A tryptophan on a β-strand was the most distinctive residue of the site considered here, which lay on an Asp23/Gls24 family envelope stress response protein from Micrococcales. Its partner was a 94-residue minibinder. All structures and outcomes below were computed, so any effect on binding, however believable, remains a prediction.

Target sequence: MAEGLAPAATRGRTVIDDRVYERTARAATLGASGVVEHRGAGALVGRSLPRVEVRRSDDHVRVRLEVALVWPTPLDAATASVRDAVAGTLARVTGSTVDAVDVTVTHLEPQDRRHR

Starting binder: MKKVKLKNPPKNFSPLKKDLIKLFLEFIDKQLPDPEFEVEFDGKDRIIFKAKDKNGNKVKQRDSEKEFEELLEALAKNDPEFKKKYEKLKKKHR

The two are predicted to dock like this:
């Protein structure tokens, strides 16, 4: 392939800012049932959940997520919903092939409120 | 039947605390397919709960002892079956 002419990602395609991948994944994560925003102890910037890492290679992406879930909630179903939402939304918005969405629950938010 | 790996358990690891951790893990086990558990003590006041199941789901929750107690109290308020076991264990002491 003529790699010396232009990057494959820019020829005949829209160039998408890397931050769009991250923001898209974050929004899809927050839209999934049971997911909540959470700030870590000490109010440290960068400890906010959901935490999103996107790795790109050509038109492929791999996503690693750290999420907070309302608890108790069905963990298997909730994490599957997040994976599906992120993969589907990224594919639709960026046209990328999503190779993996790895979800780790790093915070369980106990909820005493049943009427939010 | 469950695989639970303990890392760096404190020398004065009380029977009550062991039972409470077991109860918490039993509650998580109901929500994940065939999970494997690891509980790590960081040498200070934090407990790190890790679970990985056969579907690739992962939990990695880090709590202070106080945060863990608060979580258990909240679960007891939301689940009558858990509350019965929790209160029974507390009455048994350790």
């Amino acid at each position: 392939m003529a790699e010396g002419l232009a990057p494959a990602a820019t020829r005949g395609r829209t160039v998408i800012d890397d931050r769009v991948y991250e923001r898209t994944a974050r929004a899809a994560t927050l839209g999934a049932s049971g997911v909540v925003e959470h700030r870590g102890a000490g109010a440290l910037v960068g400890r906010s959940l959901p935490r999103v890492e996107v790795r790109r290679s050509d038109d492929h992406v791999r996503v690693r997520l750290e999420v907070a879930l309302v608890w108790p909630t069905p963990l298997d179903a909730a994490t599957a919903s997040v994976r599906d939402a992120v993969a589907g939304t990224l594919a639709r918005v960026t046209g990328s092939t999503v190779d993996a969405v790895d979800v780790t629950v790093t915070h369980l938010e106990p909820q005493d409120r049943r009427h939010r | 039947m469950k695989k639970v790996k303990l890392k760096n358990p404190p020398k004065n690891f009380s029977p009550l605390k062991k039972d409470l951790i077991k109860l918490f893990l039993e509650f998580i086990d109901k929500q994940l397919p065939d999970p494997e558990f690891e509980v790590e003590f960081d040498g200070k006041d934090r407990i790190i709960f890790k679970a990985k199941d056969k579907n690739g789901n992962k939990v990695k929750q880090r709590d202070s002892e106080k945060e863990f107690e608060e979580l258990l109290e909240a679960l007891a308020k939301n689940d009558p079956e858990f509350k019965k076991k929790y209160e029974k264990l507390k009455k048994k002491h350790r």

In the starting model, both binder helices lay against target Trp71, while the binder's fourth strand paired with the target strand at Val105. Each mutant was compared with the reference, the best design up to that point.

## Asn78→Val

Asn78→Val, in the binder's second helix, ranked worse than the starting design. Asparagine had rested against target Pro72 and hydrogen-bonded to the backbone of target Gln111. Valine kept only the proline contact. The missing bond may have contributed, as may the poor fit of a β-branched residue in a helix.

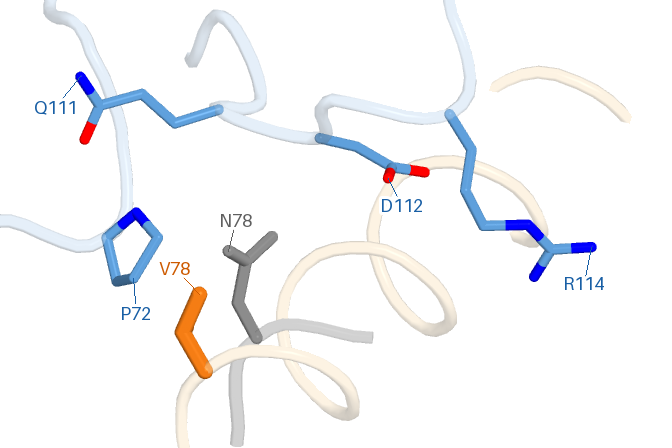
Asn78→Val near target Pro72, Gln111, Asp112 and Arg114, with the old side chain gray, the new one orange and target residues blue. The close-ups each come from a single predicted structure, whose polar contacts are dashed; the text goes by what most predictions agree on, which may be fewer bonds.

## Ile28→Thr

Ile28→Thr, in the first helix, ranked better and became the reference. Isoleucine had lain against target Trp71 and Leu75, which the smaller threonine hardly reached. Elsewhere, binder Asn55 gained a hydrogen bond to target Asp76, and binder Val59 met target Val105. Removing bulk may have let the rest of the interface settle more closely.

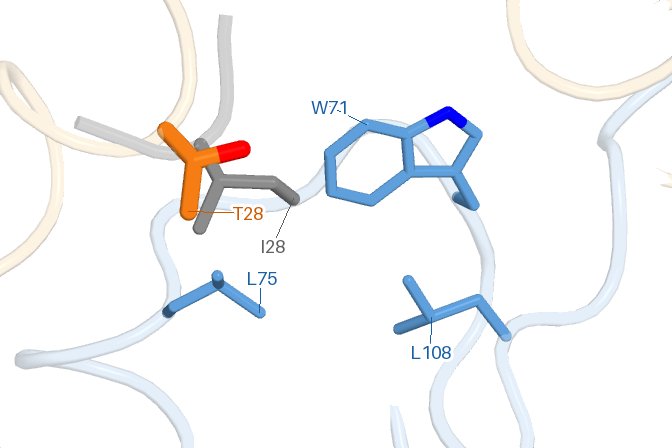
Ile28→Thr beside target Trp71, Leu75 and Leu108.

## Lys60→Phe

The Lys60→Phe mutant, altered in the fourth strand, ranked worse. Both residues bonded to target Val105 from backbone to backbone, and the aromatic ring found no partner of its own. The contacts did not explain the decline.

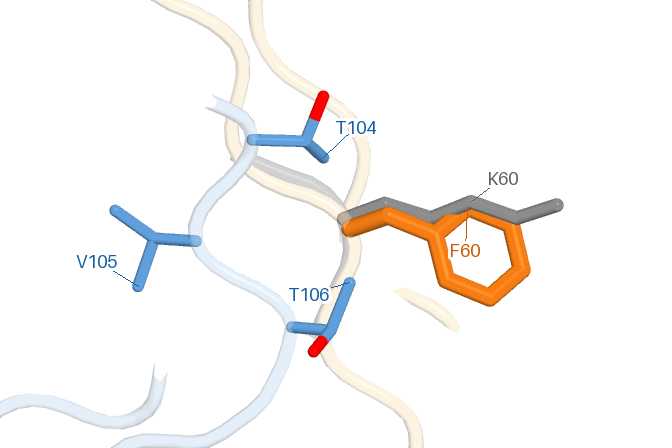
Lys60→Phe opposite target Thr104, Val105 and Thr106.

## Ala74→Gly

With Ala74→Gly in the second helix, the design ranked far worse. The alanine methyl group had sat against target Pro110, which glycine only grazed. Binder Leu71 lost its backbone hydrogen bond to target Trp71, and binder Asn78 left target Pro72, although the first helix gained contacts with both target residues. Glycine probably removed a close fit and loosened the helix.

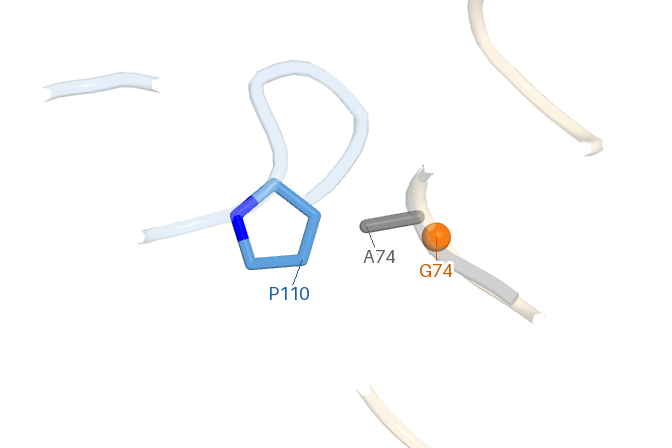
Ala74→Gly at target Pro110, with the old binder superimposed on the new pose.

## Phe27→Leu

Phe27→Leu, in the first helix, ranked far worse. Phenylalanine had leaned on target Trp71; leucine kept that contact and added Pro72. Binder Phe24 reached target Leu108 and binder Gln31 engaged target Thr73, but Gln31 and Leu32 both lost hold of target Asp76. The rearrangement suggested that a branched aliphatic group could not seat the helix as the flat ring had.

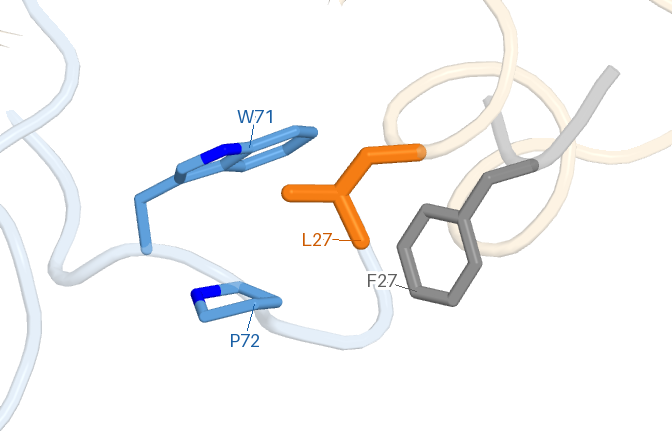
Phe27→Leu beside target Trp71 and Pro72.

## Ala51→Ile

Ala51→Ile, in the third strand, left the ranking about level, and alanine was retained. Neither residue made lasting contact with the target. Binder Gln31 lost its packing against target Leu75 and its backbone bond with target Asp76, apparently at little cost.

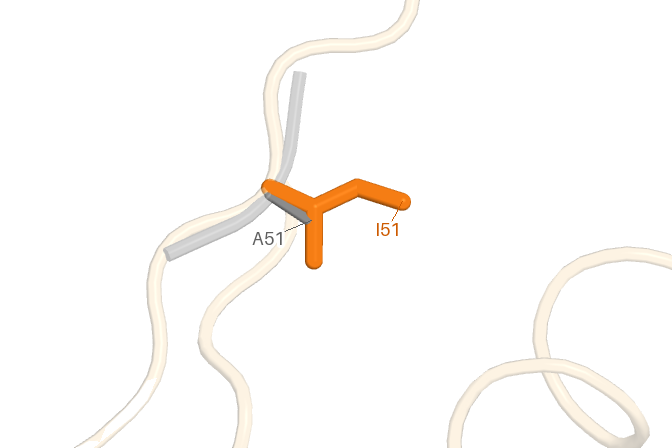
Ala51→Ile, with no target residue near enough to be drawn.

## Glu70→Asn

The Glu70→Asn substitution in the second helix ranked far worse. Glutamate had merely brushed target Pro110, yet the mutant could not be placed on the target reliably. So slight a contact did not account for this. Losing the charge, or introducing a residue less suited to helices, may have disturbed the binder itself.

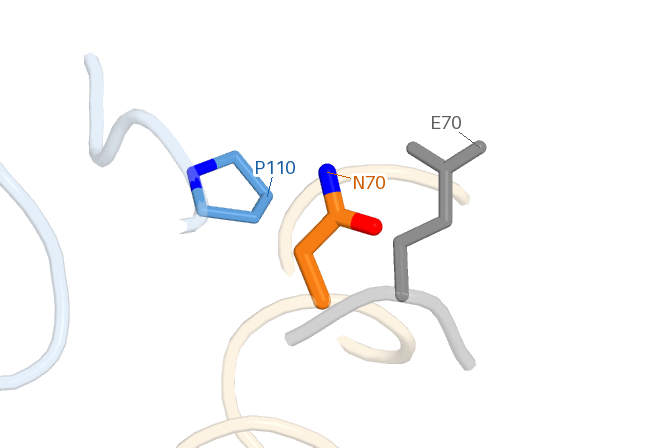
Glu70→Asn near target Pro110, with the mutant superimposed on the earlier design's pose.

## Asn57→His

Replacing a fourth-strand residue, Asn57→His ranked far worse. Asparagine had hydrogen-bonded to target Asp76, Thr79 and Arg83. Histidine kept these partners and also pressed against Asp76 and Thr79, while binder Asn55 lost its bond to Asp76. The ring may have been too bulky for a polar cluster that suited a compact amide.

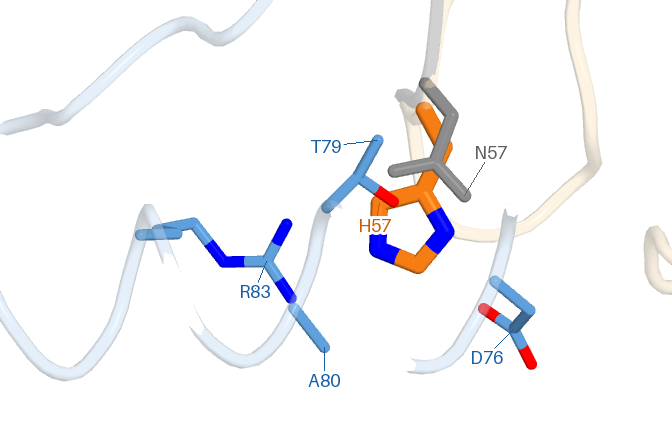
Asn57→His among target Asp76, Thr79, Ala80 and Arg83.

## Phe27→Met

Phe27→Met ranked far worse than the reference. Methionine still touched target Trp71, and binder Phe24 and Gln31 gained contacts with target Leu108 and Trp71, respectively. However, binder Asn55, Leu71 and Asn78 lost their respective links to target Asp76, Trp71 and Pro72. Together with the leucine mutant, this implied that position 27 needed the shape of the aromatic ring as well as its hydrophobicity.

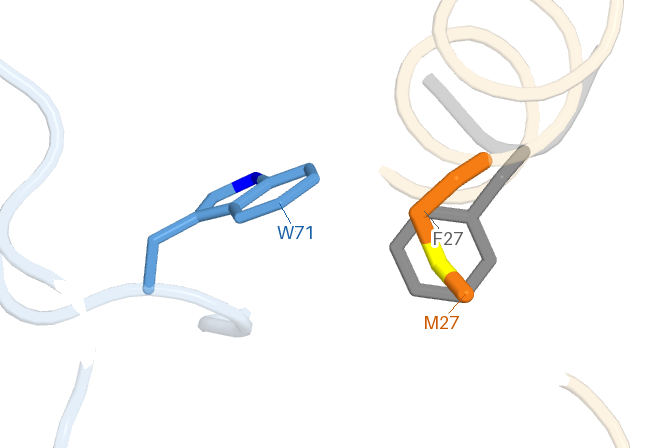
Phe27→Met against target Trp71.

## Lys58→Thr

For Lys58→Thr, in the fourth strand, the ranking was far worse. Like lysine, threonine lay against target Thr104 and paired with the backbone of Val105. Binder Phe27 gained target Pro72, while the hydrogen bonds from binder Asn55 to target Asp76 and from binder Leu71 to target Trp71 disappeared. Lysine's length or charge may have mattered, but the local contacts gave no explanation.

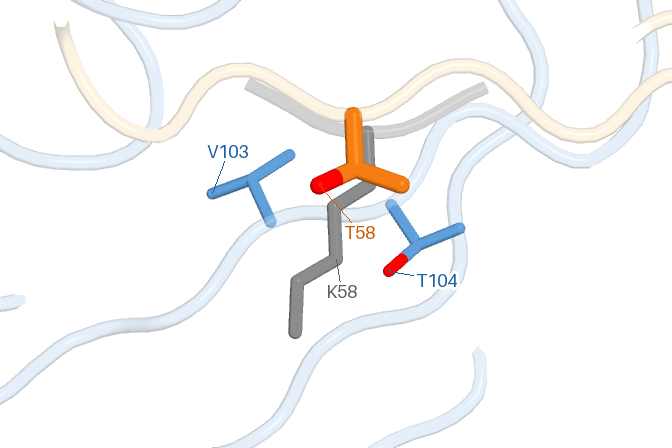
Lys58→Thr alongside target Val103 and Thr104.

## Leu71→Val

Leu71→Val, in the binder's second helix, ranked far worse. Leucine had nestled among target Trp71, Leu108 and Pro110, with a backbone hydrogen bond to the tryptophan. The valine mutant yielded no dependable binding arrangement. Shorter and less comfortable in a helix, valine probably could not span this hydrophobic patch.

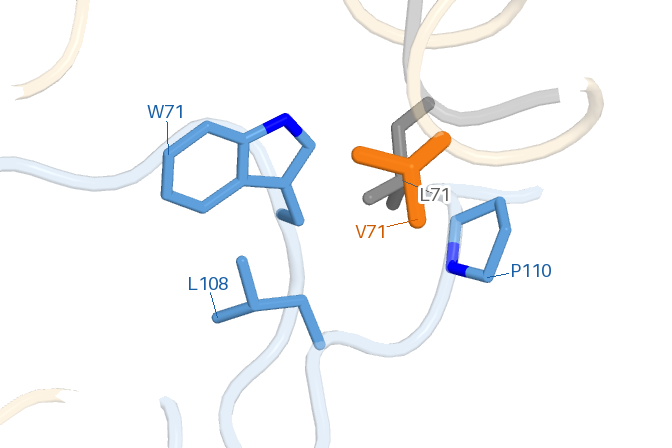
Binder Leu71→Val among target Trp71, Leu108 and Pro110.

## Gln31→Asn

The first-helix mutant Gln31→Asn ranked far worse. Glutamine had lain against target Leu75, hydrogen-bonded to its backbone and made a main-chain bond with target Asp76. With asparagine, the position of the binder became uncertain. An amide one methylene shorter may have fallen short of the target backbone.

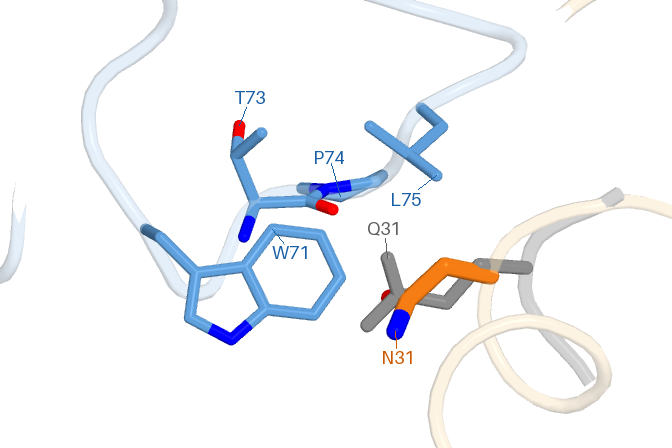
Gln31→Asn near target Trp71, Thr73, Pro74 and Leu75.

## Gln61→Leu

Gln61→Leu, in the fourth strand, ranked better and joined Thr28 in the reference. Glutamine had contacted target His107 and Leu108 and hydrogen-bonded to the Leu108 backbone. Leucine gave up that bond but extended the packing to target Thr106, and binder Asn55 lost its bond to target Asp76. Neither bond was therefore essential in the model, and this surface seemed to accept nonpolar contact readily.

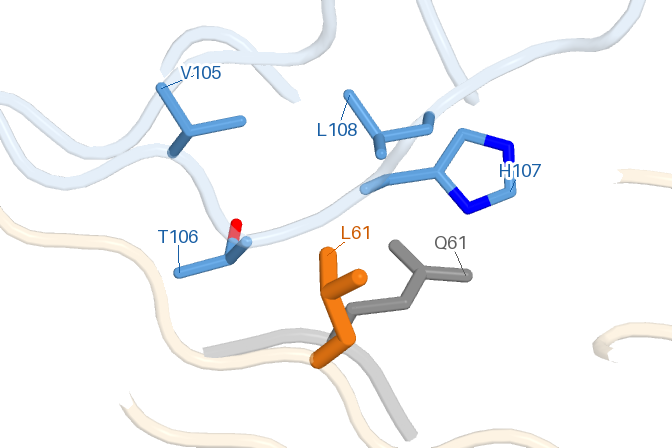
Gln61→Leu against target Val105, Thr106, His107 and Leu108.

## Lys60→Phe revisited

Made in the new reference, Lys60→Phe ranked about the same and was not kept. The backbone bond to target Val105 persisted, although binder Val59 slipped away from that residue. The ring again added no contact, and why it was tolerated this time was unclear.

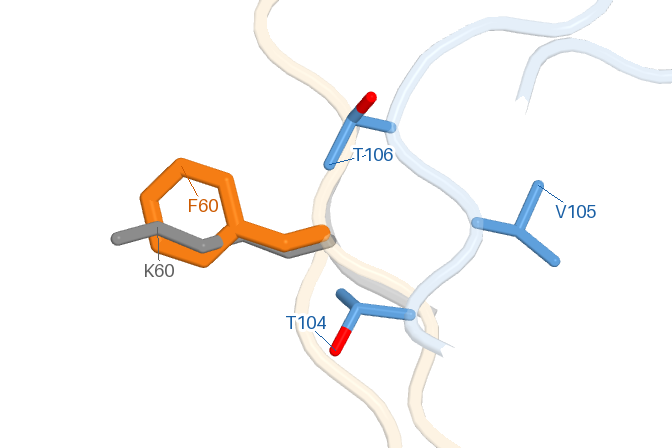
Lys60→Phe near target Thr104, Val105 and Thr106.

## Asn78→Tyr

Asn78→Tyr made no real difference to the ranking, so asparagine stayed. In this reference, asparagine touched target Pro72 without bonding to Gln111, and tyrosine did likewise. An amide was thus dispensable here, which suggested that valine's earlier penalty had owed something to its shape or to the different background.

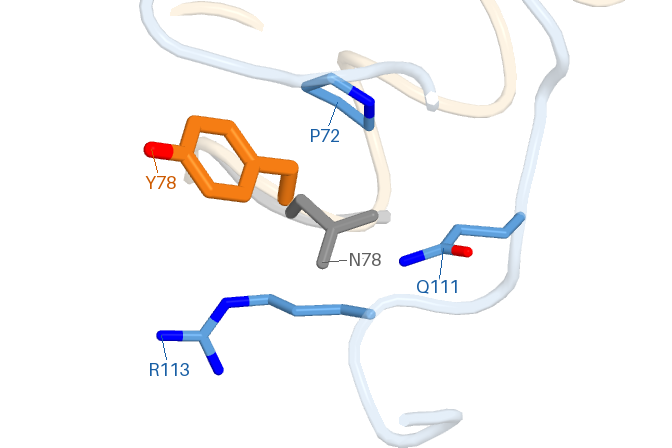
Asn78→Tyr near target Pro72, Gln111 and Arg113.

## Lys60→Asn

The Lys60→Asn mutant ranked level with the reference and was set aside. The main-chain bond to target Val105 survived. Binder Lys77 gained a salt bridge with target Asp112, while binder Val59 lost contact with Val105. Position 60 appeared to engage the target chiefly through its backbone.

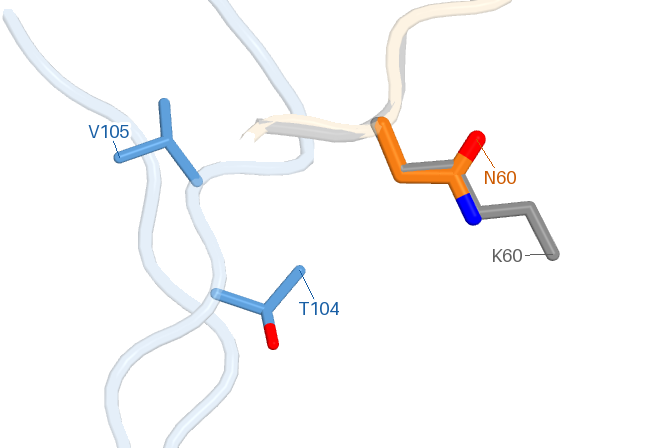
Lys60→Asn opposite target Thr104 and Val105.

## Ala74→Gly revisited

In the Leu61 background, Ala74→Gly ranked worse, though less severely than before. Contact with target Pro110 again dwindled, binder Leu71 again lost its bond to target Trp71, and binder Leu32 left target Asp76. New contacts from binder Phe27 to target Pro72 and from binder Asn55 to Asp76 did not compensate. The repeated decline supported a role for the alanine methyl group.

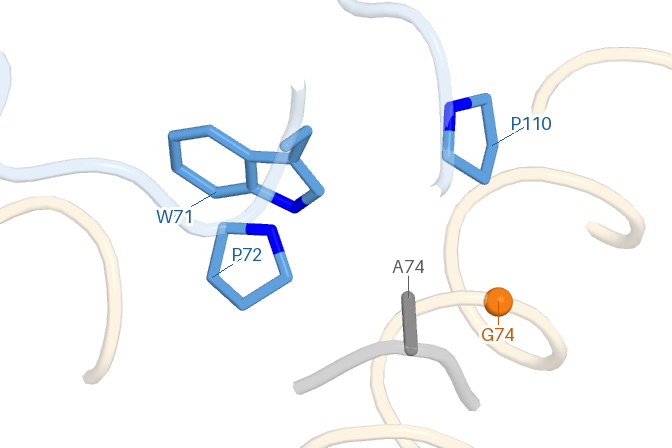
Ala74→Gly near target Trp71, Pro72 and Pro110.

## Leu61→Arg

Leu61→Arg ranked about the same, leaving the reference unchanged. Of leucine's partners on the target, Thr106, His107 and Leu108, arginine kept only Leu108, and binder Val59 lost target Val105. Arginine's aliphatic stem may have supplied enough packing. Hydrophobicity alone could therefore not explain leucine's advantage over glutamine.

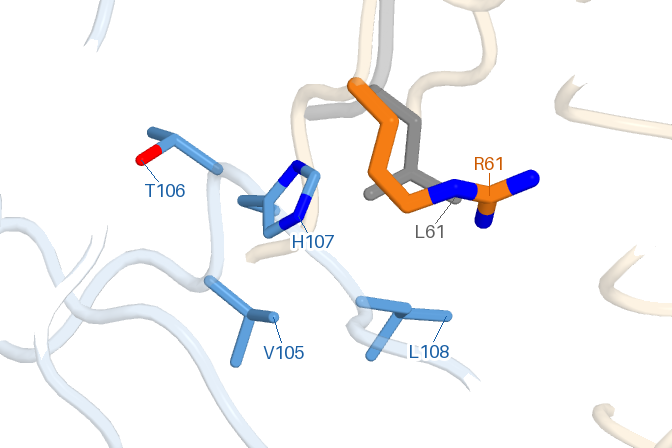
Leu61→Arg beside target Val105, Thr106, His107 and Leu108.

## Leu61→Val

With Leu61→Val the ranking hardly moved, and leucine was kept. Valine, well suited to strands, preserved the contacts with target Thr106, His107 and Leu108, although binder Val59 parted from target Val105. Leucine, arginine and valine all touched Leu108, perhaps the contact that mattered most here.

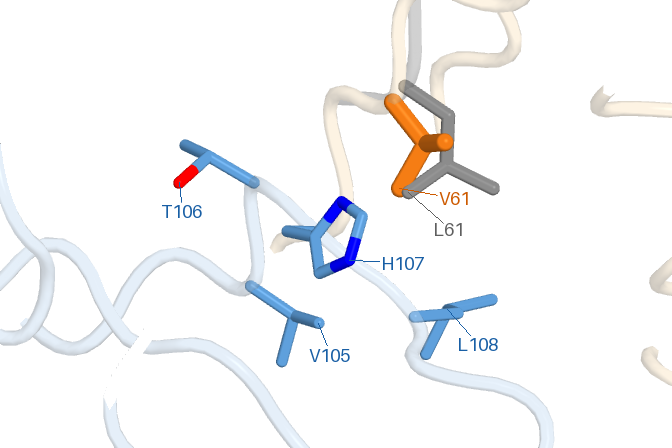
Leu61→Val against target Val105, Thr106, His107 and Leu108.

## The resulting design

The best design carried Ile28→Thr + Gln61→Leu. It ranked far better than the starting binder, and its interface was predicted with confidence.

Final binder: MKKVKLKNPPKNFSPLKKDLIKLFLEFTDKQLPDPEFEVEFDGKDRIIFKAKDKNGNKVKLRDSEKEFEELLEALAKNDPEFKKKYEKLKKKHR

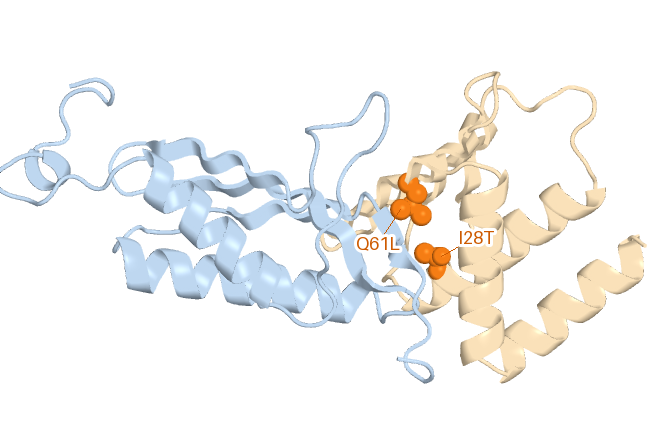
The whole final complex, with the target pale blue, the binder pale orange and the side chains that differ from the start as orange spheres.

## What the target favored

The predictions favored a closely fitted hydrophobic cover for target Trp71, Leu108 and Pro110. On the binder, this meant an aromatic ring at position 27, leucine at 71 and alanine at 74, with Phe24 and Leu75 also meeting the tryptophan. Beside this cluster, the smaller threonine was preferred to isoleucine at binder position 28.

Along the target helix, the models favored the reach of glutamine at binder position 31, for the backbone of target Leu75, and a compact asparagine at 57, for target Asp76, Thr79 and Arg83. The target strand was engaged through backbone pairing between its Val105 and binder positions 58 and 60. Lysine was preferred to threonine at 58, whereas 60 was more permissive in the later reference. At binder position 61, leucine outranked glutamine, and valine or arginine served about as well as leucine.

The predictions argued against aliphatic replacements for binder Phe27, shortening Gln31 or Leu71, histidine at 57, asparagine in place of Glu70, glycine at 74 and valine at 78. Several of these substitutions looked conservative or even added contacts, so the fit of each side chain was a better guide to predicted binding than its chemical class or the extent of its contacts.